Biochemist: The target is a Pseudomonas transcriptional regulator of the MarR family, and the binder is an antibody Fv.

Target sequence: MEAFFFGYQAFTAKADEMLERRGLSRVHQRIVFFIGRYPDLSVKELLDRLGVSKQALNMPLRQLTEMGLVQGVASPTDKRKRLLCLTPDGTSLEESLRREQVKLLQKAFAQAGEAAVDGWMAVNRALGDSRQA

Starting Fv: VH: EVQLQESGPSLVKPSQTLSLTCSVTGDSSNNKFWSWIRKFPGNKLEYMGYIYNNEGTYYHPSLKSRISITRDTSKNQYYLQLNSVTTEDTATYYCASALLEVWGAGTTVTVSS VL: DIVLTQSPATLSVTPGDSVSLSCRASQSIDEELHWYQQKSHESPRLLIKYADDLESGIPSRFSGSGSGTDFTLSINSVETEDFGMYFCQQAWTSPYTFGGGTKLEIK

The predicted pose of the binder on its target:
């Protein structure tokens, strides 16, 4: 349990500092991650993937839009449906956050070795599957 | 393997509209941002703006009153219009991917009487 | 707008020399600075993203460093194909801006 807790703290530390300098938090990082990973999500689809209420999403999403990191466009097939994408500014932010976390993981993987990486992947896959059950 | 190619007139008279085309080949349907950049004599580069899926546009504030960026998805082409040009708009014009990772060959436009 | 100041404007070297090119931002941009090369009659070519990430296919003699306001592009043992213009570009916020360039030329 302690190893998981301290590993998570290390994994998020640099990204949290980067977000703080922009006035953002982890919820904003999750939003830009999913929009970047799955472009042209509707707001409903974003809510479903984040597992949060519309009330919990509204302010962070509006902040990202006002800062020019996220934009909404009308669906070409349903004009009442708004689809979300990252702007180039939002893409740069998401990429810069992710590259820092990848650098940390790559260093940890090199120290731990291939067998440990395989184990880490298996454990995390198992945890992800139990969340859907 | 995305490839970009600019085309349009090499000479435009002052007060006219500059119209350029960016043709994209090798594009996947997921490349949805295209930018325009220009390089003035003397090697000064200026980011002009971008378009996303015919709707989301960003324009440099100094150009906002004169610039339009549009898309024709059936031809996989992107267009730059710059109204009311002056000799100060003489430059080499490039189209590029959103994060400026891939650039076209560039087209030189001279604004002169 | 964020102003990027590149120095020197021109750098004359002999192949085999090692050089450093400077880019300074008018405000902190964290690591959101990119480096481009442009040779005569060619389009710009991305060399380095996010201050120090070497693009795929770029020779390892190129490297970048810096954060905040001060950034450096280093070329270890310049080759004849490296002569041309070098630009930095900030991606911190739109509108993106470029430095004035450094011309790397043969001595």
């Amino acid at each position: 349990m302690e190893a998981f807790f301290f590993g998570y703290q290390a994994f998020t530390a640099k990204a949290d500092e980067m977000l703080e300098r922009r006035g953002l938090s982890r919820v904003h990082q999750r939003i830009v991650f999913f929009i970047g990973r799955y472009p042209d999500l509707s707001v409903k689809e974003l809510l479903d993937r984040l597992g949060v209420s519309k009330q919990a999403l509204n302010m962070p999403l509006r902040q990202l839009t006002e800062m020019g990191l996220v934009q909404g466009v009308a669906s070409p097939t349903d004009k009442r449906k708004r689809l979300l994408c990252l702007t180039p500014d939002g893409t740069s932010l998401e990429e810069s956050l992710r590259r820092e976390q990848v650098k940390l993981l790559q260093k940890a993987f090199a120290q731990a070795g291939e067998a440990a990486v395989d184990g880490w992947m298996a454990v995390n896959r198992a945890l992800g599957d139990s969340r859907q059950a | 393997e995305v490839q970009l190619q600019e085309s349009g007139p090499s000479l435009v008279k002052p007060s006219q509209t500059l119209s350029l085309t960016c043709s994209v080949t090798g594009d996947s349907s997921n490349n949805k941002f295209w930018s325009w950049i220009r390089k003035f004599p003397g090697n000064k580069l200026e980011y002009m703006g971008y378009i996303y899926n015919n709707e989301g546009t960003y324009y440099h504030p100094s150009l906002k009153s004169r610039i339009s960026i549009t898309r024709d998805t059936s031809k996989n082409q992107y267009y730059l219009q710059l109204n009311s040009v002056t000799t100060e708009d003489t430059a080499t014009y490039y189209c590029a991917s959103a994060l400026l990772e891939v650039w076209g060959a560039g087209t030189t436009v001279t604004v002169s009487s | 707008d964020i102003v990027l100041t590149q120095s020197p404007a021109t750098l004359s070297v002999t192949p085999g020399d090692s050089v450093s090119l400077s880019c300074r931002a008018s405000q902190s941009i964290d690591e959101e600075l990119h480096w481009y090369q442009q040779k005569s009659h060619e389009s710009p070519r991305l060399l380095i993203k996010y201050a120090d990430d070497l693009e795929s296919g770029i020779p390892s003699r190129f490297s970048g460093s810096g954060s905040g306001t001060d950034f450096t592009l280093s070329i270890n043992s310049v080759e004849t194909e490296d002569f041309g213009m070098y630009f930095c570009q900030q991606a911190w916020t739109s509108p993106y801006t470029f430095g004035g360039g450094t011309k790397l030329e043969i001595k």

Where does the antibody sit?

Structural biologist: Mainly along the target helix running from P88 to K103, flanked by helical R21 and R22 and strand residues V73 and C85. Numbering is sequential along each chain, and I mark antibody residues as heavy or light. Every structure and outcome here is predicted, and none is measured.

Biochemist: Heavy L99, in CDR-H3, rests against target P88 and T91. Would you expect L99Y to destabilise the complex?

Structural biologist: Yes, it is predicted to, so the starting design remains the baseline. Tyrosine hydrogen-bonds to T91 but leaves P88, and CDR-H2 loses contacts with target D40 and V73. The larger ring may displace the heavy chain.

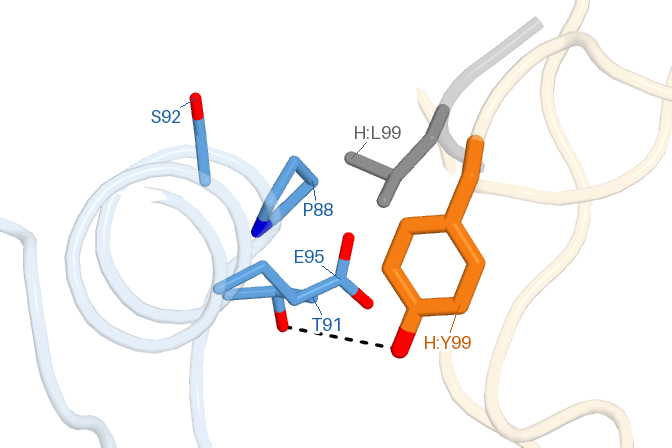
Heavy L99Y beside target P88, T91 and E95, with the old side chain gray, the new one orange and target residues blue. In every panel, a dashed line is a polar contact in that particular model; a bond that most other predictions lack is treated as absent in the text.

Biochemist: Light E32, in CDR-L1, forms a salt bridge with target R22 and a hydrogen bond with S96. Should I expect E32N to leave binding intact, or change it?

Structural biologist: The predicted change is for the better, making this the baseline. Asparagine only grazes target R22, S92 and S96, so its contacts don't explain the gain. Perhaps burying a charge here costs more than the salt bridge repays.

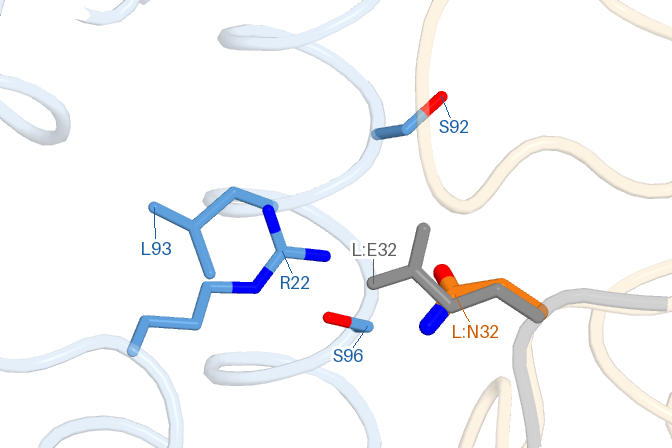
Light E32N beside target R22, S92 and S96.

Biochemist: Light D30 pairs with target R21, while light Y50, in CDR-L2, lies across E95, S96 and R99. Where does light D30Y/Y50R stand relative to the baseline?

Structural biologist: Far behind in the prediction. No reliable pose emerges, so I can't describe new contacts or apportion blame.

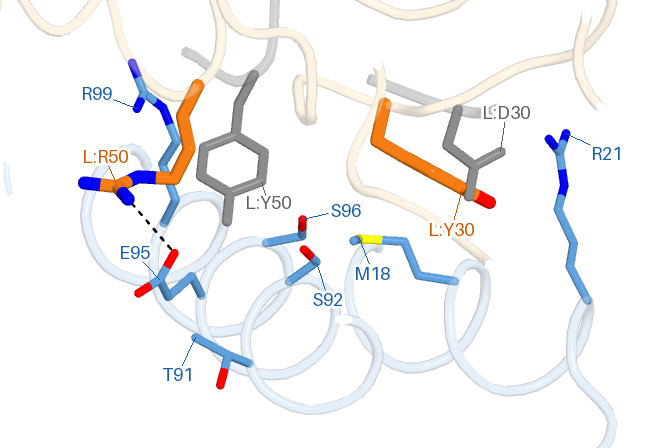
Light D30Y/Y50R with target R21, E95, S96 and R99.

Biochemist: Heavy G56, in CDR-H2, brushes target Q71, and light S94, in CDR-L3, hydrogen-bonds to D89 through both backbone and side chain. Does predicted binding go down with heavy G56N/light S94R?

Structural biologist: Yes, sharply. Asparagine gains a hydrogen bond to Q71, but arginine merely leans on D89. Losing the serine's bonds may outweigh that gain.

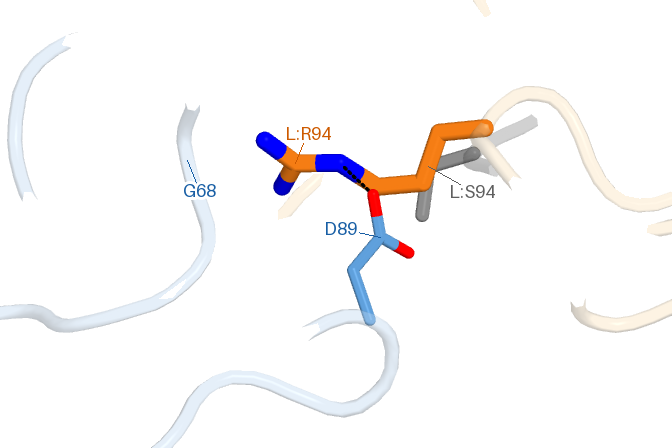
Light S94R beside target G68 and D89.

Biochemist: Heavy Y52 covers target V73 and C85, light N32 makes only faint contact, and light D53 pairs with target R99. Will the target be bound less tightly after heavy Y52S with light N32R/D53E?

Structural biologist: Yes, less tightly, the prediction says. Glutamate keeps the salt bridge, but serine hardly reaches the strands, and arginine, though bonded to target S96, sits near positive R22. Lost packing and repulsion could both contribute.

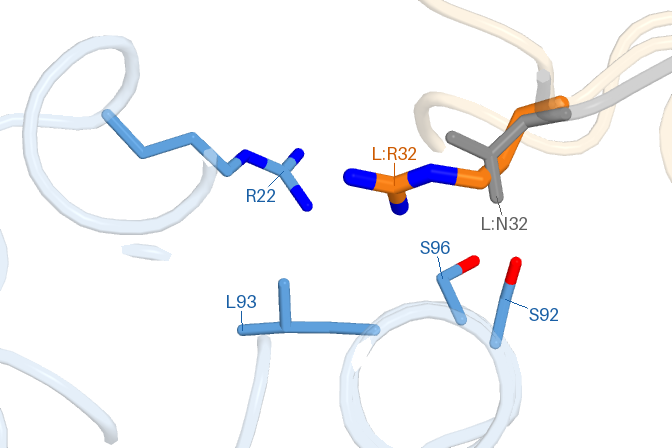
Light N32R among target R22, L93 and S96.

Biochemist: Heavy F33, in CDR-H1, lies against target L86, T87 and P88, and light W92 against R22. Would you expect heavy F33L/light W92E to destabilise the complex?

Structural biologist: Yes, the computed loss is large. Leucine retains only P88, while glutamate forms a salt bridge with R22. A charge pair apparently can't compensate for removing both aromatic surfaces.

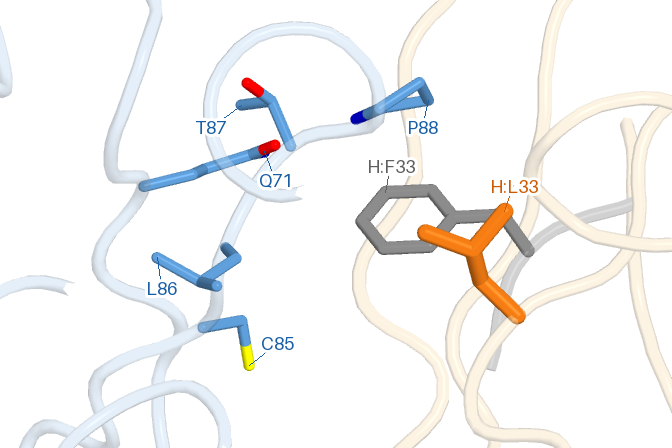
Heavy F33L beside target L86, T87 and P88.

Biochemist: What about light S94R alone, replacing the serine bonded to target D89? Should I expect binding to stay intact or change?

Structural biologist: Expect a large change for the worse. Arginine again touches D89 without either hydrogen bond. This substitution is damaging without heavy G56N, probably because a long side chain can't reproduce serine's close fit.

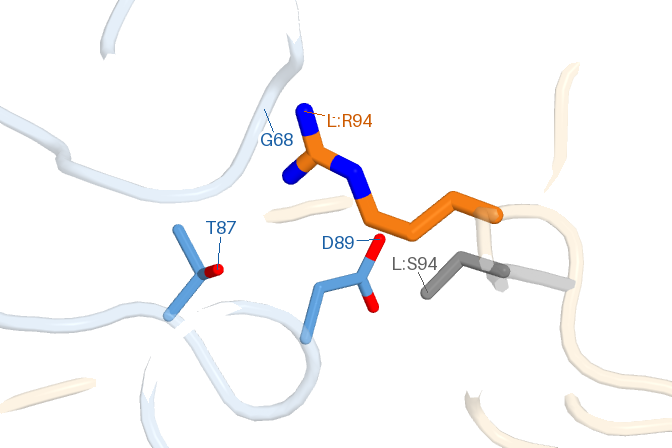
Light S94R with target G68, T87 and D89.

Biochemist: Light D53, in CDR-L2, both presses against target R99 and pairs with its charge. Where does D53E alone stand?

Structural biologist: About level with the baseline in predicted binding, and it isn't kept. The salt bridge survives with less packing, so either acid seems to serve. That points to heavy Y52S or light N32R as the trouble in the earlier triple mutant.

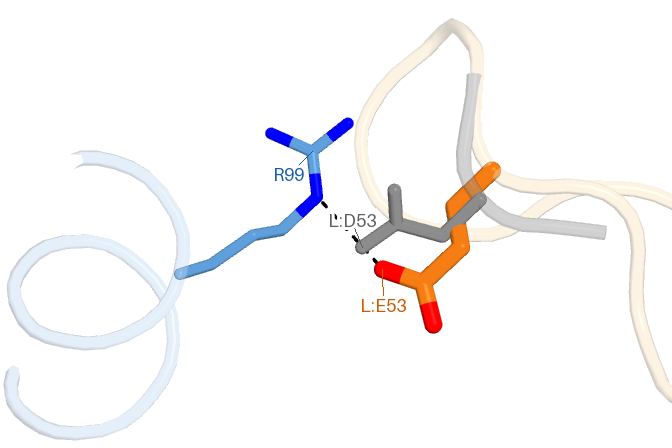
Light D53E beside target R99.

Biochemist: In CDR-H2, heavy Y50 contacts target P88, and heavy Y52 contacts V73 and C85. Does predicted binding drop with heavy Y50Q/Y52S?

Structural biologist: Yes, a long way. Glutamine still meets P88, but serine only skims target Q71 and C85. Both mutants carrying heavy Y52S fall behind, suggesting that the strands need a larger side chain, though neither isolates it.

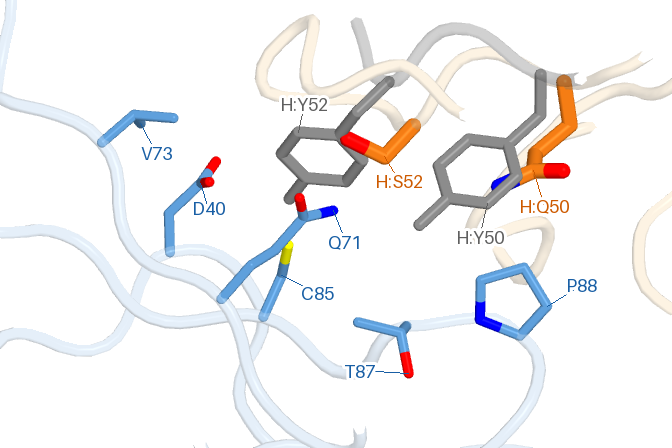
Heavy Y50Q/Y52S with target Q71, V73, C85 and P88.

Biochemist: Light Y96, in CDR-L3, sits on target P88 and hydrogen-bonds to D89 and the backbone of both. Will the target be held less tightly after Y96W?

Structural biologist: No, about equally tightly by prediction, and the baseline keeps tyrosine. Tryptophan loses the backbone bonds but preserves the P88 packing and a bond to D89. New bonds from light N32 and A91 to target S92 may offset the loss.

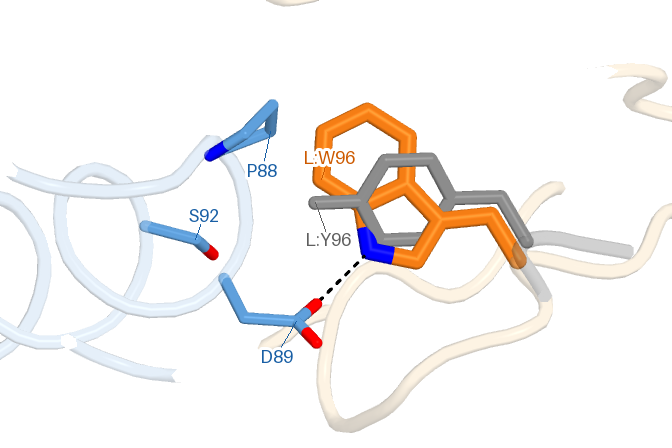
Light Y96W beside target P88, D89 and S92.

Biochemist: Light Y50 hydrogen-bonds to target E95 while spanning E95, S96 and R99. Would you expect light Y50E to destabilise the complex?

Structural biologist: Yes, severely, in the model. Glutamate bonds to S96 and still contacts R99, but loses E95. It probably suffers both from lacking the ring and from bringing negative charge near another acid.

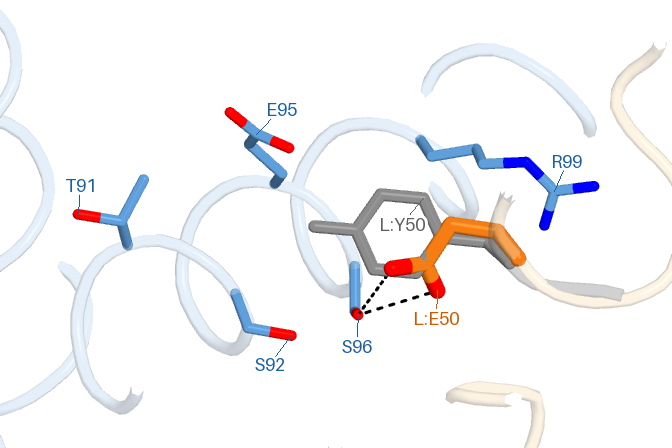
Light Y50E with target E95, S96 and R99.

Biochemist: Light E31 pairs with target K14 but lies near E100. Light T93 grazes target D89, which light S94 hydrogen-bonds. Should I expect light E31K/T93Y/S94W to preserve binding or alter it?

Structural biologist: Predicted binding becomes far worse, with no dependable pose to inspect. Replacing light S94 is a plausible cause, given the arginine result there, but any of these substitutions could contribute.

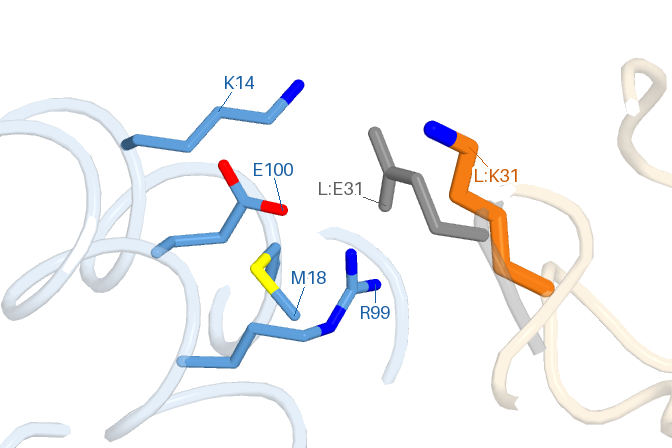
Light E31K with target K14, R99 and E100.

Biochemist: Heavy Y50 rests on target P88, and light Y50 on E95, S96 and R99. Where does heavy Y50F/light Y50G stand against the baseline?

Structural biologist: It is predicted to trail far behind. Phenylalanine keeps P88, whereas glycine leaves the helix almost untouched, and light D52 loses its salt bridge to target R99. The missing light-chain ring is the likelier cause.

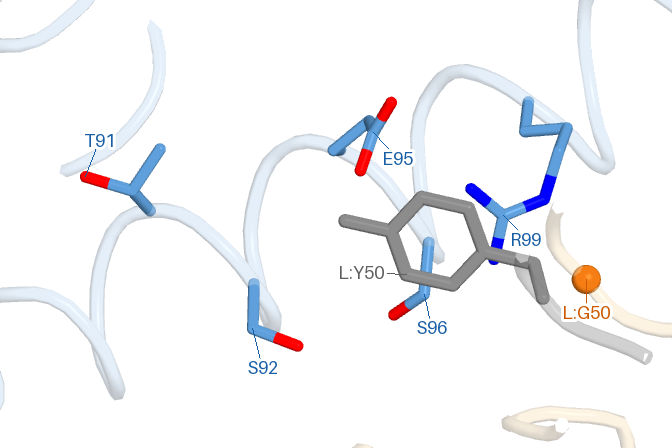
Light Y50G beside target E95, S96 and R99.

Biochemist: Heavy F33 spans target L86, T87 and P88. Does modelled binding go down with F33I?

Structural biologist: No, it stays roughly level, and phenylalanine remains in the baseline. Isoleucine gives up L86 but holds T87 and P88, so suitably shaped hydrophobic bulk seems sufficient without a ring.

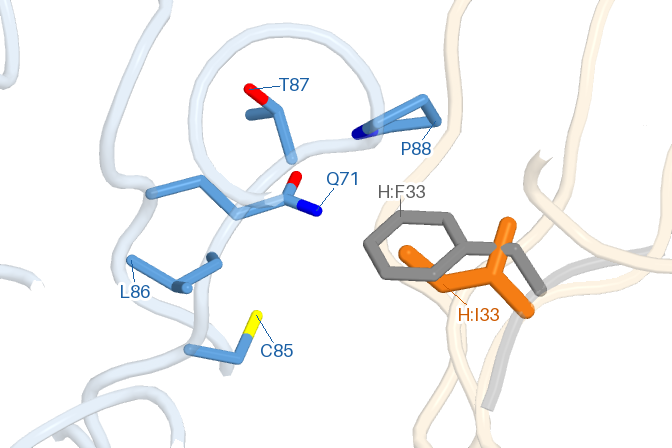
Heavy F33I beside target L86, T87 and P88.

Biochemist: Light E31 sits by target K14 and E100, light D53 pairs with R99, and light A91 just reaches S92. Will the target be bound less tightly after light E31I/D53E/A91L?

Structural biologist: No, it is predicted to be bound more tightly, and all three substitutions enter the baseline. Isoleucine nestles against target S96, R99 and E100, glutamate keeps R99, and leucine's backbone bonds to S92. Light N32 gains hydrogen bonds to target S92 and S96, although light Y50 lets go of R99. Replacing repulsion near E100 with packing may help, as may the added bonds. Since light D53E alone is neutral, the other two are likelier contributors, but I can't separate them.

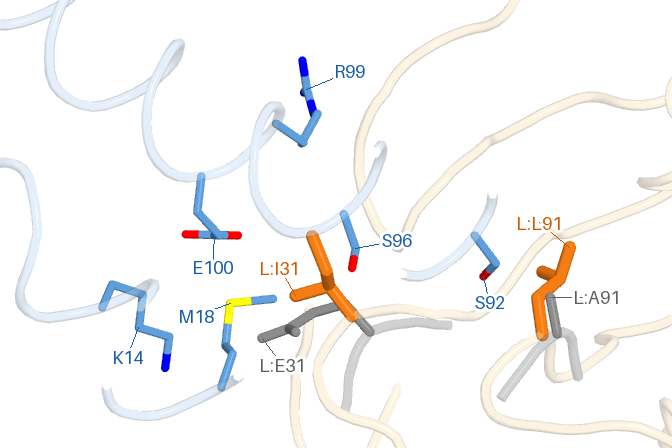
Light E31I/A91L with target S92, S96, R99 and E100.

Biochemist: Heavy F33 still covers target L86 through P88, and heavy G56 lightly touches Q71. Would you expect heavy F33L/G56A to destabilise the complex?

Structural biologist: Yes, predicted stability falls, so the baseline stands. Leucine again reaches only P88, and alanine makes no lasting contact. The tolerated isoleucine also holds target T87, hinting that this contact matters, though leucine never appears alone.

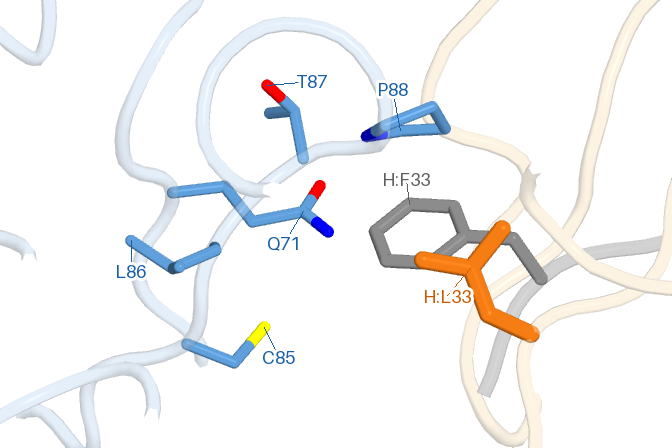
Heavy F33L with target C85, L86, T87 and P88.

Biochemist: Heavy Y52 lies on target V73 and C85, while nearby heavy N54 has no steady partner. Should I expect heavy Y52F/N54R to leave binding intact, or change it?

Structural biologist: Expect a change for the better, and both substitutions are kept. Phenylalanine covers target Q71 as well as V73 and C85, and arginine takes over from heavy K32 in a salt bridge to target loop residue D40. The backbone of heavy E55 also bonds to Q71. Broader packing, a better-placed charge or both could explain the gain.

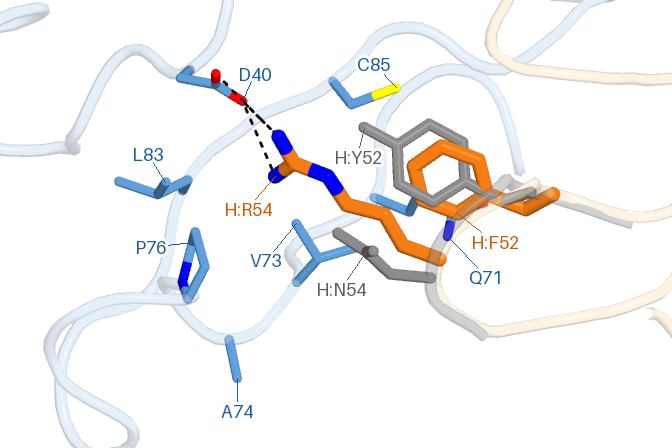
Heavy Y52F/N54R with target D40, Q71, V73 and C85.

Biochemist: Which design comes out best overall?

Structural biologist: The one combining heavy Y52F/N54R with light E31I/E32N/D53E/A91L. It is predicted to bind far better than the start, with a confidently modelled interface.

Its sequence is: VH: EVQLQESGPSLVKPSQTLSLTCSVTGDSSNNKFWSWIRKFPGNKLEYMGYIFNREGTYYHPSLKSRISITRDTSKNQYYLQLNSVTTEDTATYYCASALLEVWGAGTTVTVSS VL: DIVLTQSPATLSVTPGDSVSLSCRASQSIDINLHWYQQKSHESPRLLIKYADELESGIPSRFSGSGSGTDFTLSINSVETEDFGMYFCQQLWTSPYTFGGGTKLEIK

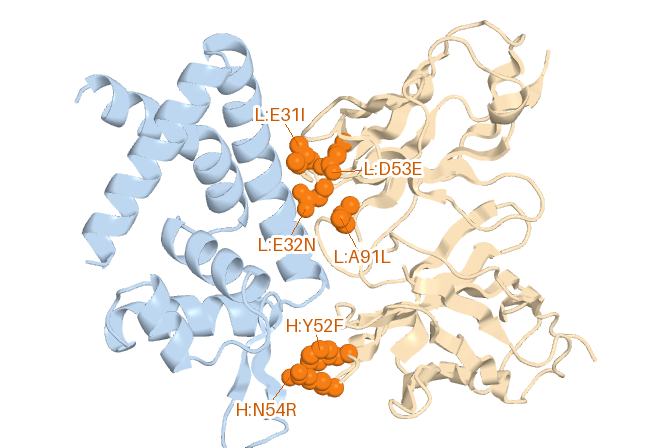
The whole final complex, with the target pale blue, the binder pale orange and side chains that differ from the start as orange spheres.

Biochemist: What does this target want from a binder?

Structural biologist: The predictions favor hydrophobic packing around target P88, supplied by phenylalanine or isoleucine at heavy 33, leucine at heavy 99, the retained heavy Y50, and tyrosine or tryptophan at light 96. Next door, target D89 is best served by the small, hydrogen-bonding light S94.

Along the helix, they favor tyrosine at light 50 against target E95 and S96, and neutral asparagine at light 32. Hydrophobic side chains at light 31 and 91 do well in combination, and either acid at light 53 suits target R99. On the flanks, the best design sets phenylalanine at heavy 52 on the strands and arginine at heavy 54 by target D40, while keeping light W92 on target R22 and light D30 and D52 paired with target R21 and K103.

They argue against bulky replacements for light S94, tyrosine at heavy 99, a charge at light 32, and removing the ring at light 50 or heavy 52, although some of that evidence comes from combined substitutions. Avoid trading close packing for an extra hydrogen bond or salt bridge, because in these predictions the new bond seldom repays the loss.